Side-chain changes in a minibinder against a halobacterial output domain

The site on this halobacterial output domain-containing protein from Natrialbaceae posed a problem of mixed chemistry. Aromatic and aliphatic side chains lay among acidic ones, so a partner had to cover nonpolar surface while accommodating charges that prefer water. Nothing here was measured: structures and effects on binding alike were computed.

Target sequence: MNTLINADDSSTAVTSAITADWDADTENTPVYAIVFAVAEAEGVDPVDLPPLYETIDPEALNDLLSSRDDSTVATVEFEYAGYAVTVSGEGTVTVRSDSP

Starting binder, 88 residues: SPEYWAELMRAVAEGQAKRISALIGLELPNPDEKVVATVLEKVREFAKEGLTEEEARARLTPVEQKYFKEMLKVARAMVKERERKAAQ

Computed backbone of the complex, before any changes:
């Protein structure tokens, strides 16, 4: 797992994938799950990250993920604070620092 | 569960007002820091008294309830983060 990185962009997804959960059945948005996961990846306090609303509308994100009648297959992907973030309606947030 | 609720209340009560303001500001732009401080002080008393959610909400104005709801969202995320790290 902790192989030497030889300036190769091989798709090992080395060490940069952080997964967090959010509850699809809550009235809460996944905002803090996203922010906490990205802060962990960056090694900073969440309050030092740029506000998520500057990247994506948190209310729209929540509406997209929460208001669908028949599907947990919704997936939203965006870049935030230099990280690739994937949010699934199934309750998963994945944060990757896919630096090519 | 009453244990989970108590955990959420403690997580809020232990928070510093500046930090709570900054965290809820990630979703709620420009939170009023005076309201944050007021609600936080009330929550600290609620936690000492062991109030239920209904009892706590009954002690708050409508504006304060909005802020309390945001603080609980932060607390839920903190608890989830702690659980995730413990399971690693």
């Amino acid at each position: 797992m902790n192989t030497l990185i030889n300036a190769d962009d091989s798709s090992t997804a080395v060490t940069s994938a952080i997964t967090a959960d959010w509850d699809a059945d809550t009235e809460n948005t996944p905002v803090y799950a996203i922010v906490f996961a990205v802060a962990e990846a960056e090694g900073v306090d969440p309050v030092d990250l740029p506000p998520l609303y500057e990247t994506i509308d948190p209310e729209a994100l929540n509406d997209l993920l929460s208001s669908r009648d028949d599907s947990t297959v919704a997936t939203v992907e965006f870049e935030y604070a230099g990280y690739a973030v994937t949010v699934s309606g199934e309750g998963t947030v994945t944060v990757r620092s896919d630096s090519p | 569960s009453p244990e989970y609720w108590a955990e959420l209340m403690r997580a809020v009560a232990e928070g510093q007002a500046k930090r709570i303001s900054a965290l809820i500001g990630l979703e709620l732009p420009n939170p009023d820091e005076k309201v944050v401080a007021t609600v936080l002080e009330k929550v600290r008393e609620f936690a000492k008294e062991g109030l239920t959610e209904e009892e706590a909400r009954a002690r708050l104005t409508p504006v304060e309830q909005k802020y309390f709801k945001e603080m609980l969202k932060v607390a839920r995320a903190m608890v989830k983060e702690r659980e995730r790290k413990a399971a690693q």

Round 1 paired E27R with E70A, and the binder's predicted hold loosened greatly. Binder E27, in helix 2, had hydrogen-bonded to target T29 and rested against V31 and P58, while E70, in helix 5, had only grazed target Y32. The variant could not be placed reliably, and neither mutation could be blamed alone. The start remained the running best.

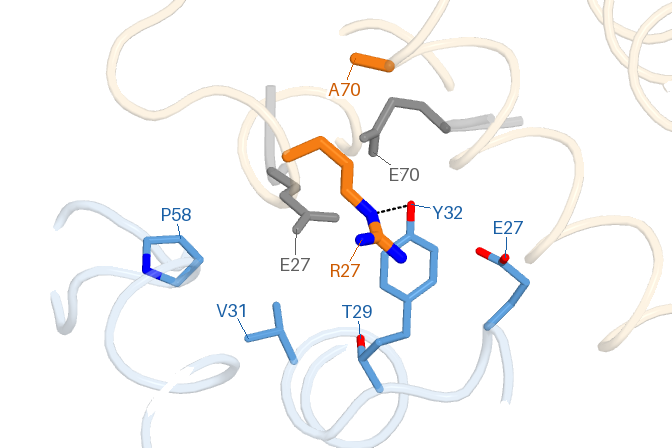
E27R and E70A near target E27, T29, V31, Y32 and P58, with old side chains gray, new ones orange and target residues blue. Dashes in these pictures mark polar contacts in a single prediction; the text follows the consensus of the predictions, so the two can differ.

In round 2, Q88K gave a predicted affinity that was about conserved. The binder's terminal glutamine had hardly reached target E40. Lysine formed a salt bridge there, and binder K85 also settled against E40. A charge pair at a mobile chain end may be worth little, and the mutation was not kept.

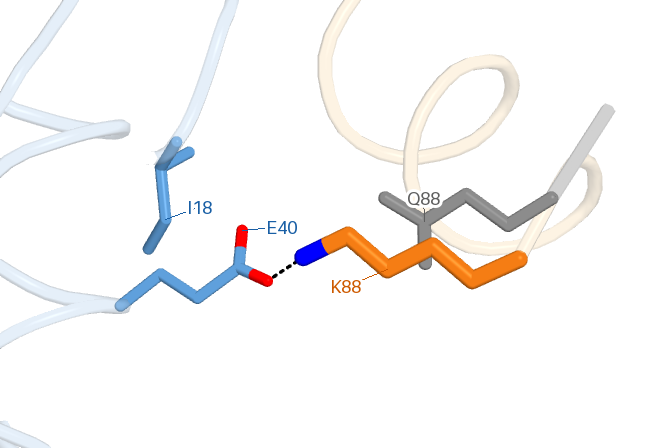
Q88K beside target I18 and E40.

The round 3 mutant, E27Y with K69R, was computed to be affinity-reducing and was set aside. Binder K69 had only skimmed target E27, whereas the tyrosine replaced a side chain engaged with target T29, V31 and P58. The ring may have been too bulky there, although no dependable complex emerged to show it.

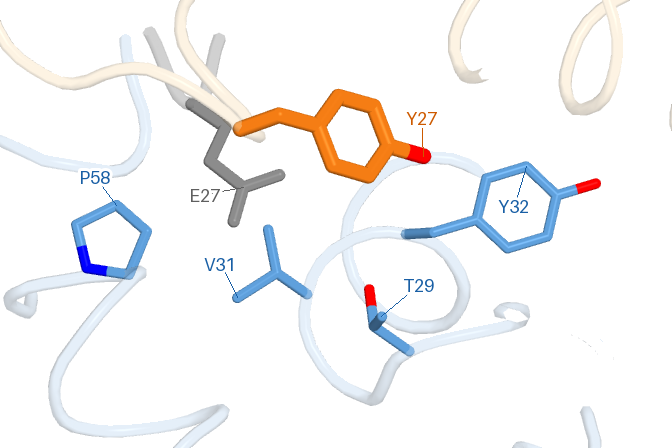
E27Y with target T29, V31, Y32 and P58.

Once L23E and E70R were introduced in round 4, the design became a much weaker binder in the model. Binder L23, in helix 2, had lain against target V47 and made a backbone hydrogen bond to Y32, the ring that binder E70 brushed. The new contacts were uncertain, but a carboxylate beside valine plausibly shed water without finding a partner. Both mutations were dropped.

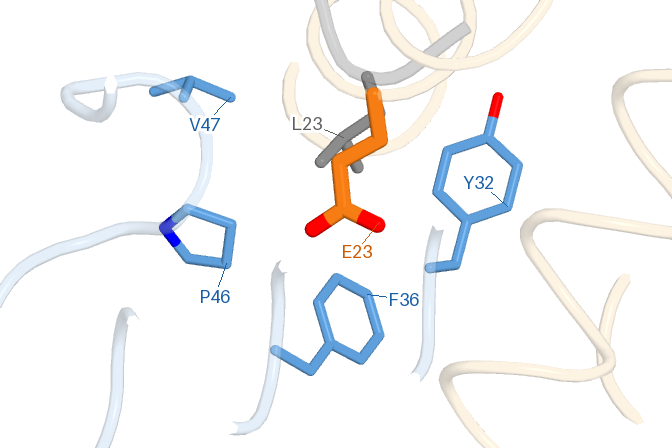
L23E, laid onto the earlier design's pose, among target Y32, F36, P46 and V47.

With I24S and K85H in round 5, the modelled hold loosened sharply, and the pair was discarded. Binder I24 had made only glancing contact with target Y32, as had binder K85 with target E40. Those contacts did not explain so large a loss, and the variant's placement was unresolved.

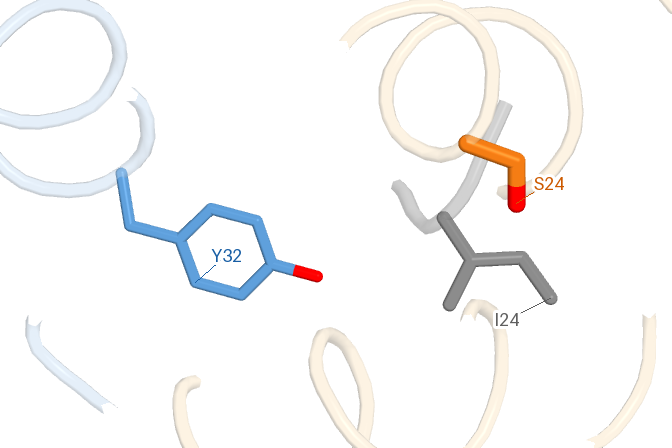
I24S near target Y32.

Introduced in round 6, V74M and R84H left the expected affinity essentially conserved. In binder helix 5, methionine leaned on target Y32 as valine had, while histidine gave up arginine's salt bridge to target E40 and scarcely reached it or T19. Either the bridge mattered little or methionine offset its loss. The running best stood.

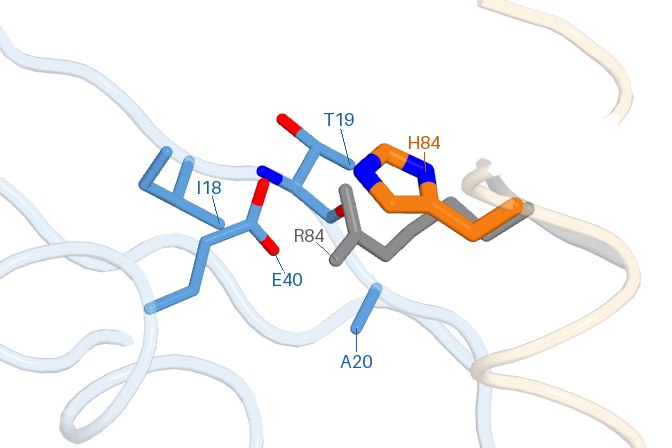
R84H with target I18, T19, A20 and E40.

Round 7 tested R19N, which the prediction classed as affinity-reducing. Binder R19, in helix 2, had formed a salt bridge with target D45. The variant had no trustworthy pose, but a short, neutral asparagine presumably could not replace that pairing. Arginine stayed.

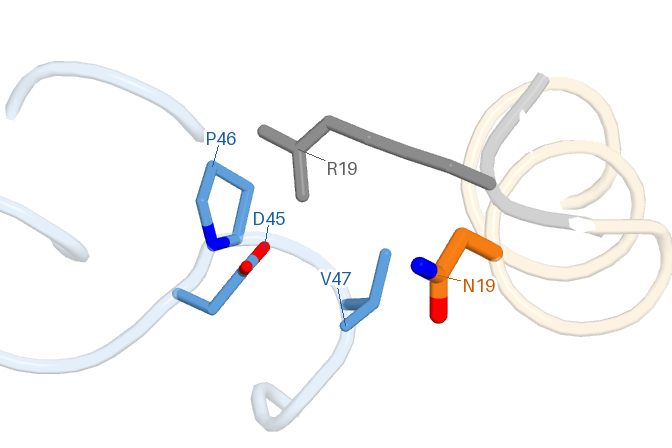
R19N beside target D45, P46 and V47.

Once L23H was introduced in round 8, the binder was predicted to become far weaker, with no well-defined complex. This mutation isolated position 23 and suggested that the surface at target V47 suited an aliphatic side chain better than a polar ring. Leucine was retained.

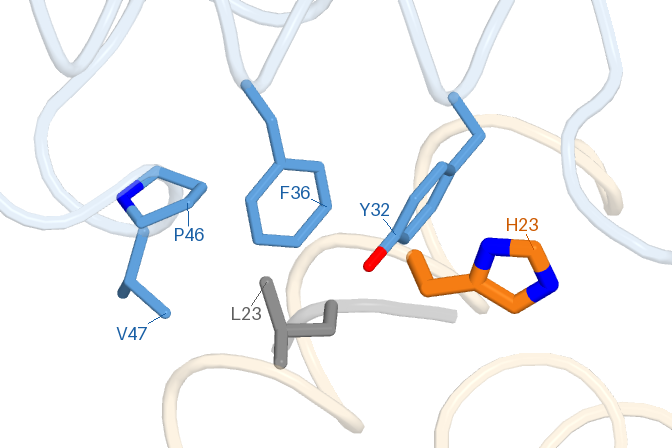
L23H among target Y32, F36, P46 and V47.

With L23G and E81S in round 9, the computed hold loosened greatly. Glycine removed the side chain that had met target V47. Serine removed a binder charge unfavorably close to target E40, but also shortened a residue that had covered F36. Any electrostatic relief appeared to be outweighed, though the new geometry was unreliable. Neither mutation was kept.

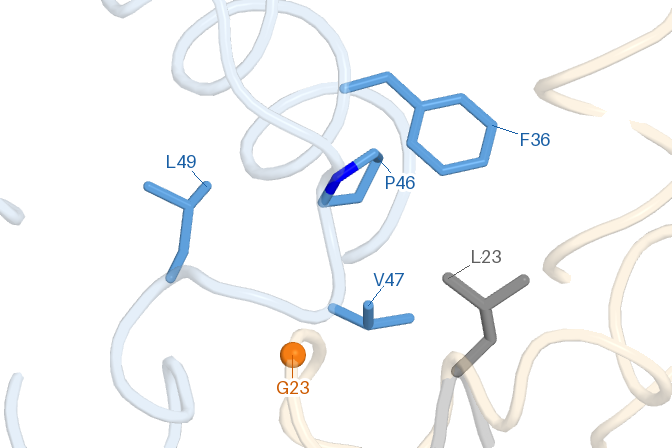
L23G, superposed on the earlier design's pose, with target F36, P46, V47 and L49.

In round 10, V74Q and R76T gave a predicted affinity that was severely compromised. Binder V74 had rested on target Y32, and binder R76 on target N28. A polar amide may have suited the aromatic ring less than valine or methionine did, but threonine's share was unknown and the variant could not be docked with confidence. The start was still the running best.

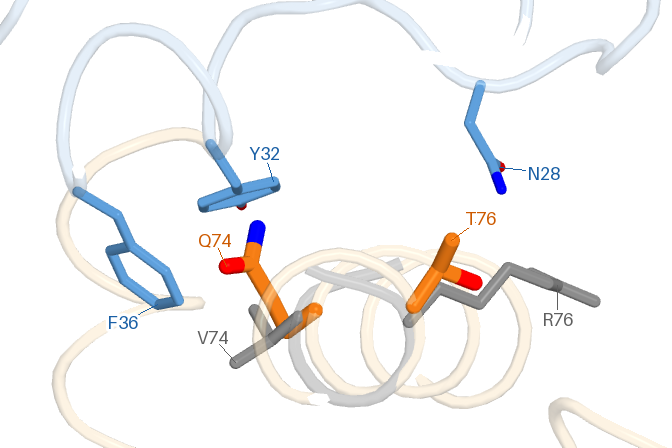
V74Q and R76T, laid onto the earlier design's pose, near target N28, Y32 and F36.

The round 11 mutant, E27V, was classed by the model as strongly affinity-enhancing. Valine gave up the hydrogen bond to target T29, kept V31 and P58, and added Y32. Binder L23 gained target F36, binder E70 closed onto Y32, and binder L26 left V35 while gaining a main-chain hydrogen bond with Y53. A compact nonpolar group probably let helix 2 seat better than glutamate, arginine or tyrosine had. This variant became the running best.

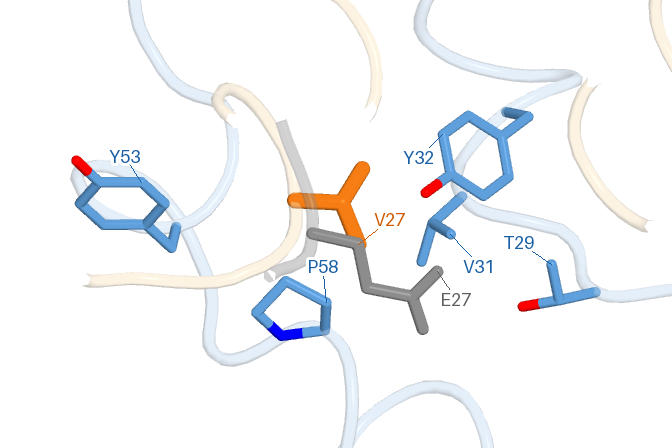
E27V among target T29, V31, Y32, Y53 and P58.

Once L26K and E70F were added in round 12, the design became a weaker predicted binder than the running best. Binder position 26 kept its main-chain bonds to target L52 and Y53, but traded packing against P51 for contact with V47 and hydrogen bonds to the V47 and L49 backbone. Phenylalanine lost E70's hydrogen bond to target Y32 and most of its packing, and binder R76 lost target D25 and N28. The new bonds apparently did not compensate, and the pair was dropped.

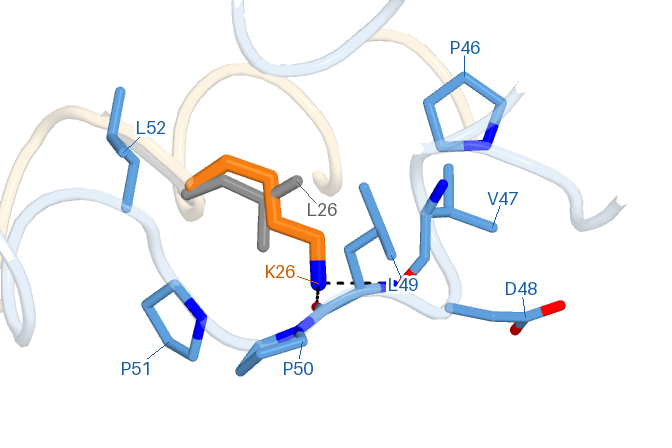
L26K along the target stretch from P46 to L52.

With L26M and E70I in round 13, the expected hold loosened, so neither was kept. Methionine preserved the main-chain bonds and spread across target V47, L49 and P51, but isoleucine only brushed Y32. Binder L23, V27 and R76 lost target P46, P58 and D25, respectively. Losing the E70 hydrogen bond was a possible cause shared with round 12, although position 26 changed both times.

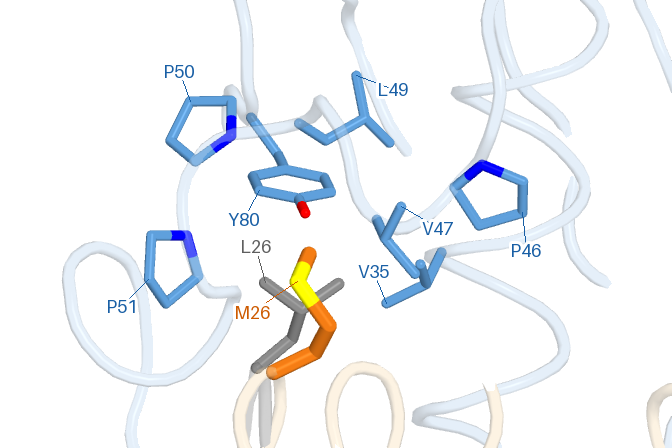
L26M near target V35, P46, V47, L49, P50 and P51.

Introduced in round 14, R19P and R84K gave a compromised modelled affinity and were set aside. Lysine kept the salt bridge to target E40 and bonded to the T19 backbone. Proline lost the bridge to target D45 and may also have strained helix 2, making it the likelier cause in light of R19N. Binder R76 and M78 shed contacts too.

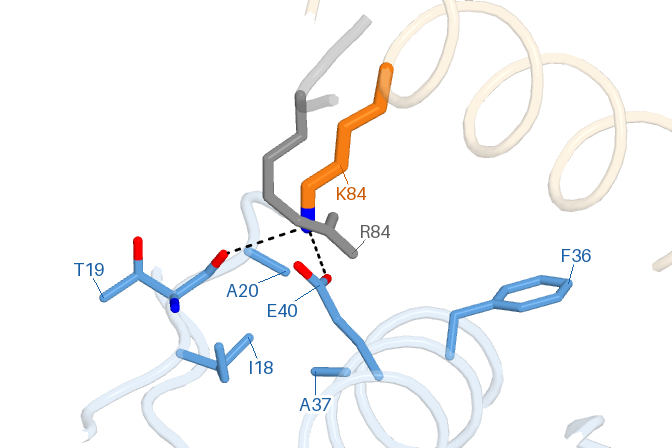
R84K with target T19, A20, F36 and E40.

Round 15 tested L23G alone, and its computed class was affinity-reducing. Leucine had nestled among target F36, P46 and V47, whereas glycine merely grazed Y32. Binder R19 and L26 picked up F36 and P46, but seemingly could not replace the missing bulk. The running best was unchanged.

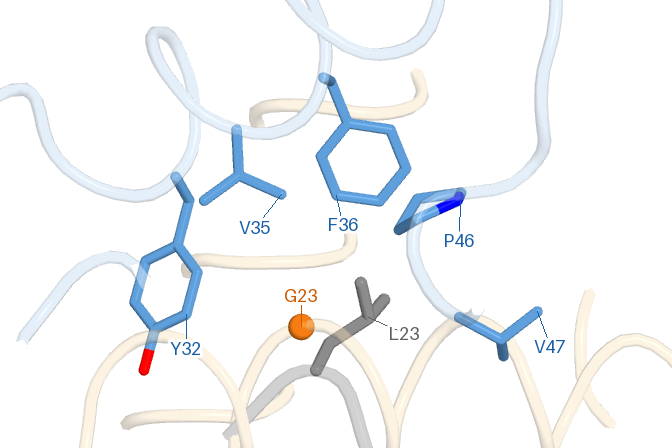
L23G among target Y32, V35, F36, P46 and V47.

Once E53K and R76Q were introduced in round 16, the design became a tighter binder in prediction, and both were carried forward. Glutamine exchanged arginine's salt bridges with target D23 and D25 for hydrogen bonds to the D23 backbone and N28. Binder position 53, in helix 4, had no persistent contact before or after, though lysine may have attracted the acidic target from a distance. Their contributions could not be separated.

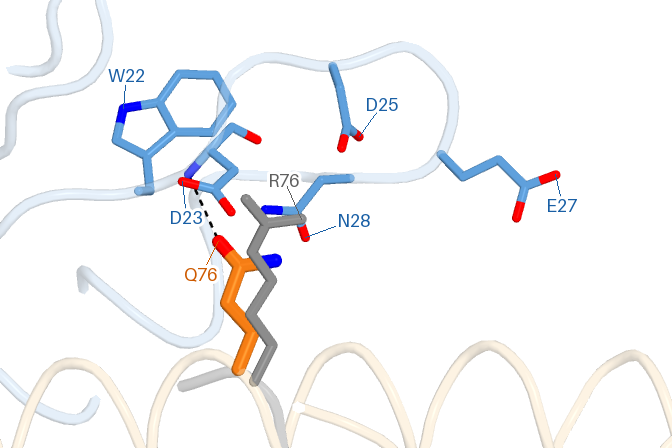
R76Q beside target W22, D23, D25, E27 and N28.

With L28D and Q76A in round 17, the predicted hold tightened, and both joined the running best. Binder loop position 28 stayed at the fringe of target Y53. Alanine lost glutamine's hydrogen bonds and sat against target E27 and N28. Target E27 also gained a backbone hydrogen bond from binder S1, packing from Y4 and a salt bridge from K53. The smaller side chain may have let that target loop approach, but neither mutation was tested alone.

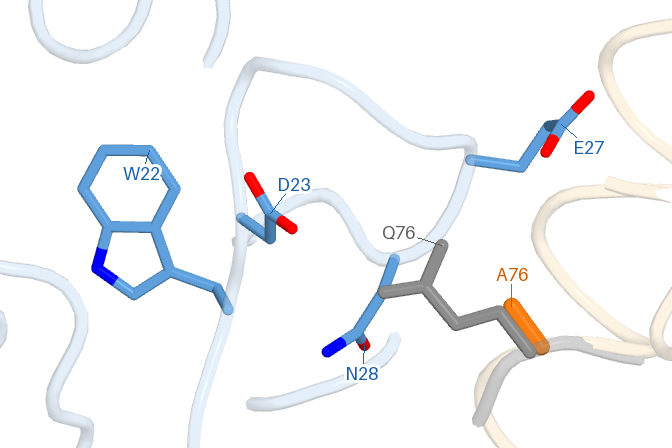
Q76A with target W22, D23, E27 and N28.

The best design overall carried E27V, L28D, E53K and R76A. It ranked far above the start, with a confidently predicted interface.

Final sequence: SPEYWAELMRAVAEGQAKRISALIGLVDPNPDEKVVATVLEKVREFAKEGLTKEEARARLTPVEQKYFKEMLKVAAAMVKERERKAAQ

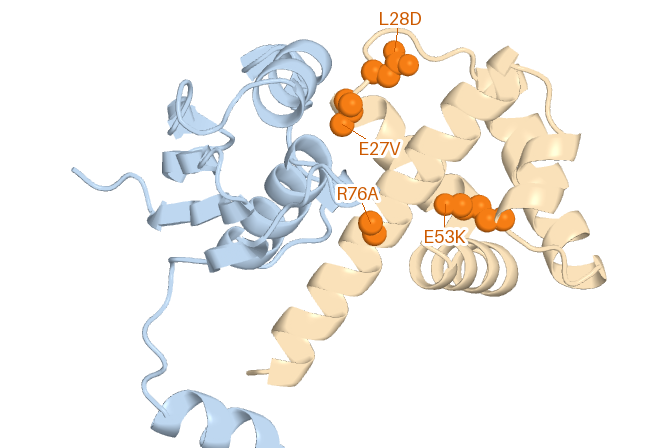
The whole final complex, with the target pale blue, the binder pale orange and side chains that differ from the start as orange spheres.

For this target, the predictions favored a nonpolar center carried by binder helices 2 and 5. It called for leucine at 23 against target F36, P46 and V47, and a compact valine at 27 against V31, Y32 and P58. Binder V74, A77 and M78 covered target Y32 and F36, while L26 paired its backbone with target L52 and Y53.

Around that center, the favored designs kept arginine at 19 for target D45 and glutamate at 70 for target Y32. Alanine at 76 and lysine at 53 appeared to suit the loop around target E27, though the evidence for 26, 53, 70, 74 and 76 came only from paired mutations. The predictions disfavored polar residues or glycine at 23, charged or bulky ones at 27, and variants that replaced R19, I24, L26 or E70. An extra salt bridge at the binder's tail brought no clear predicted gain.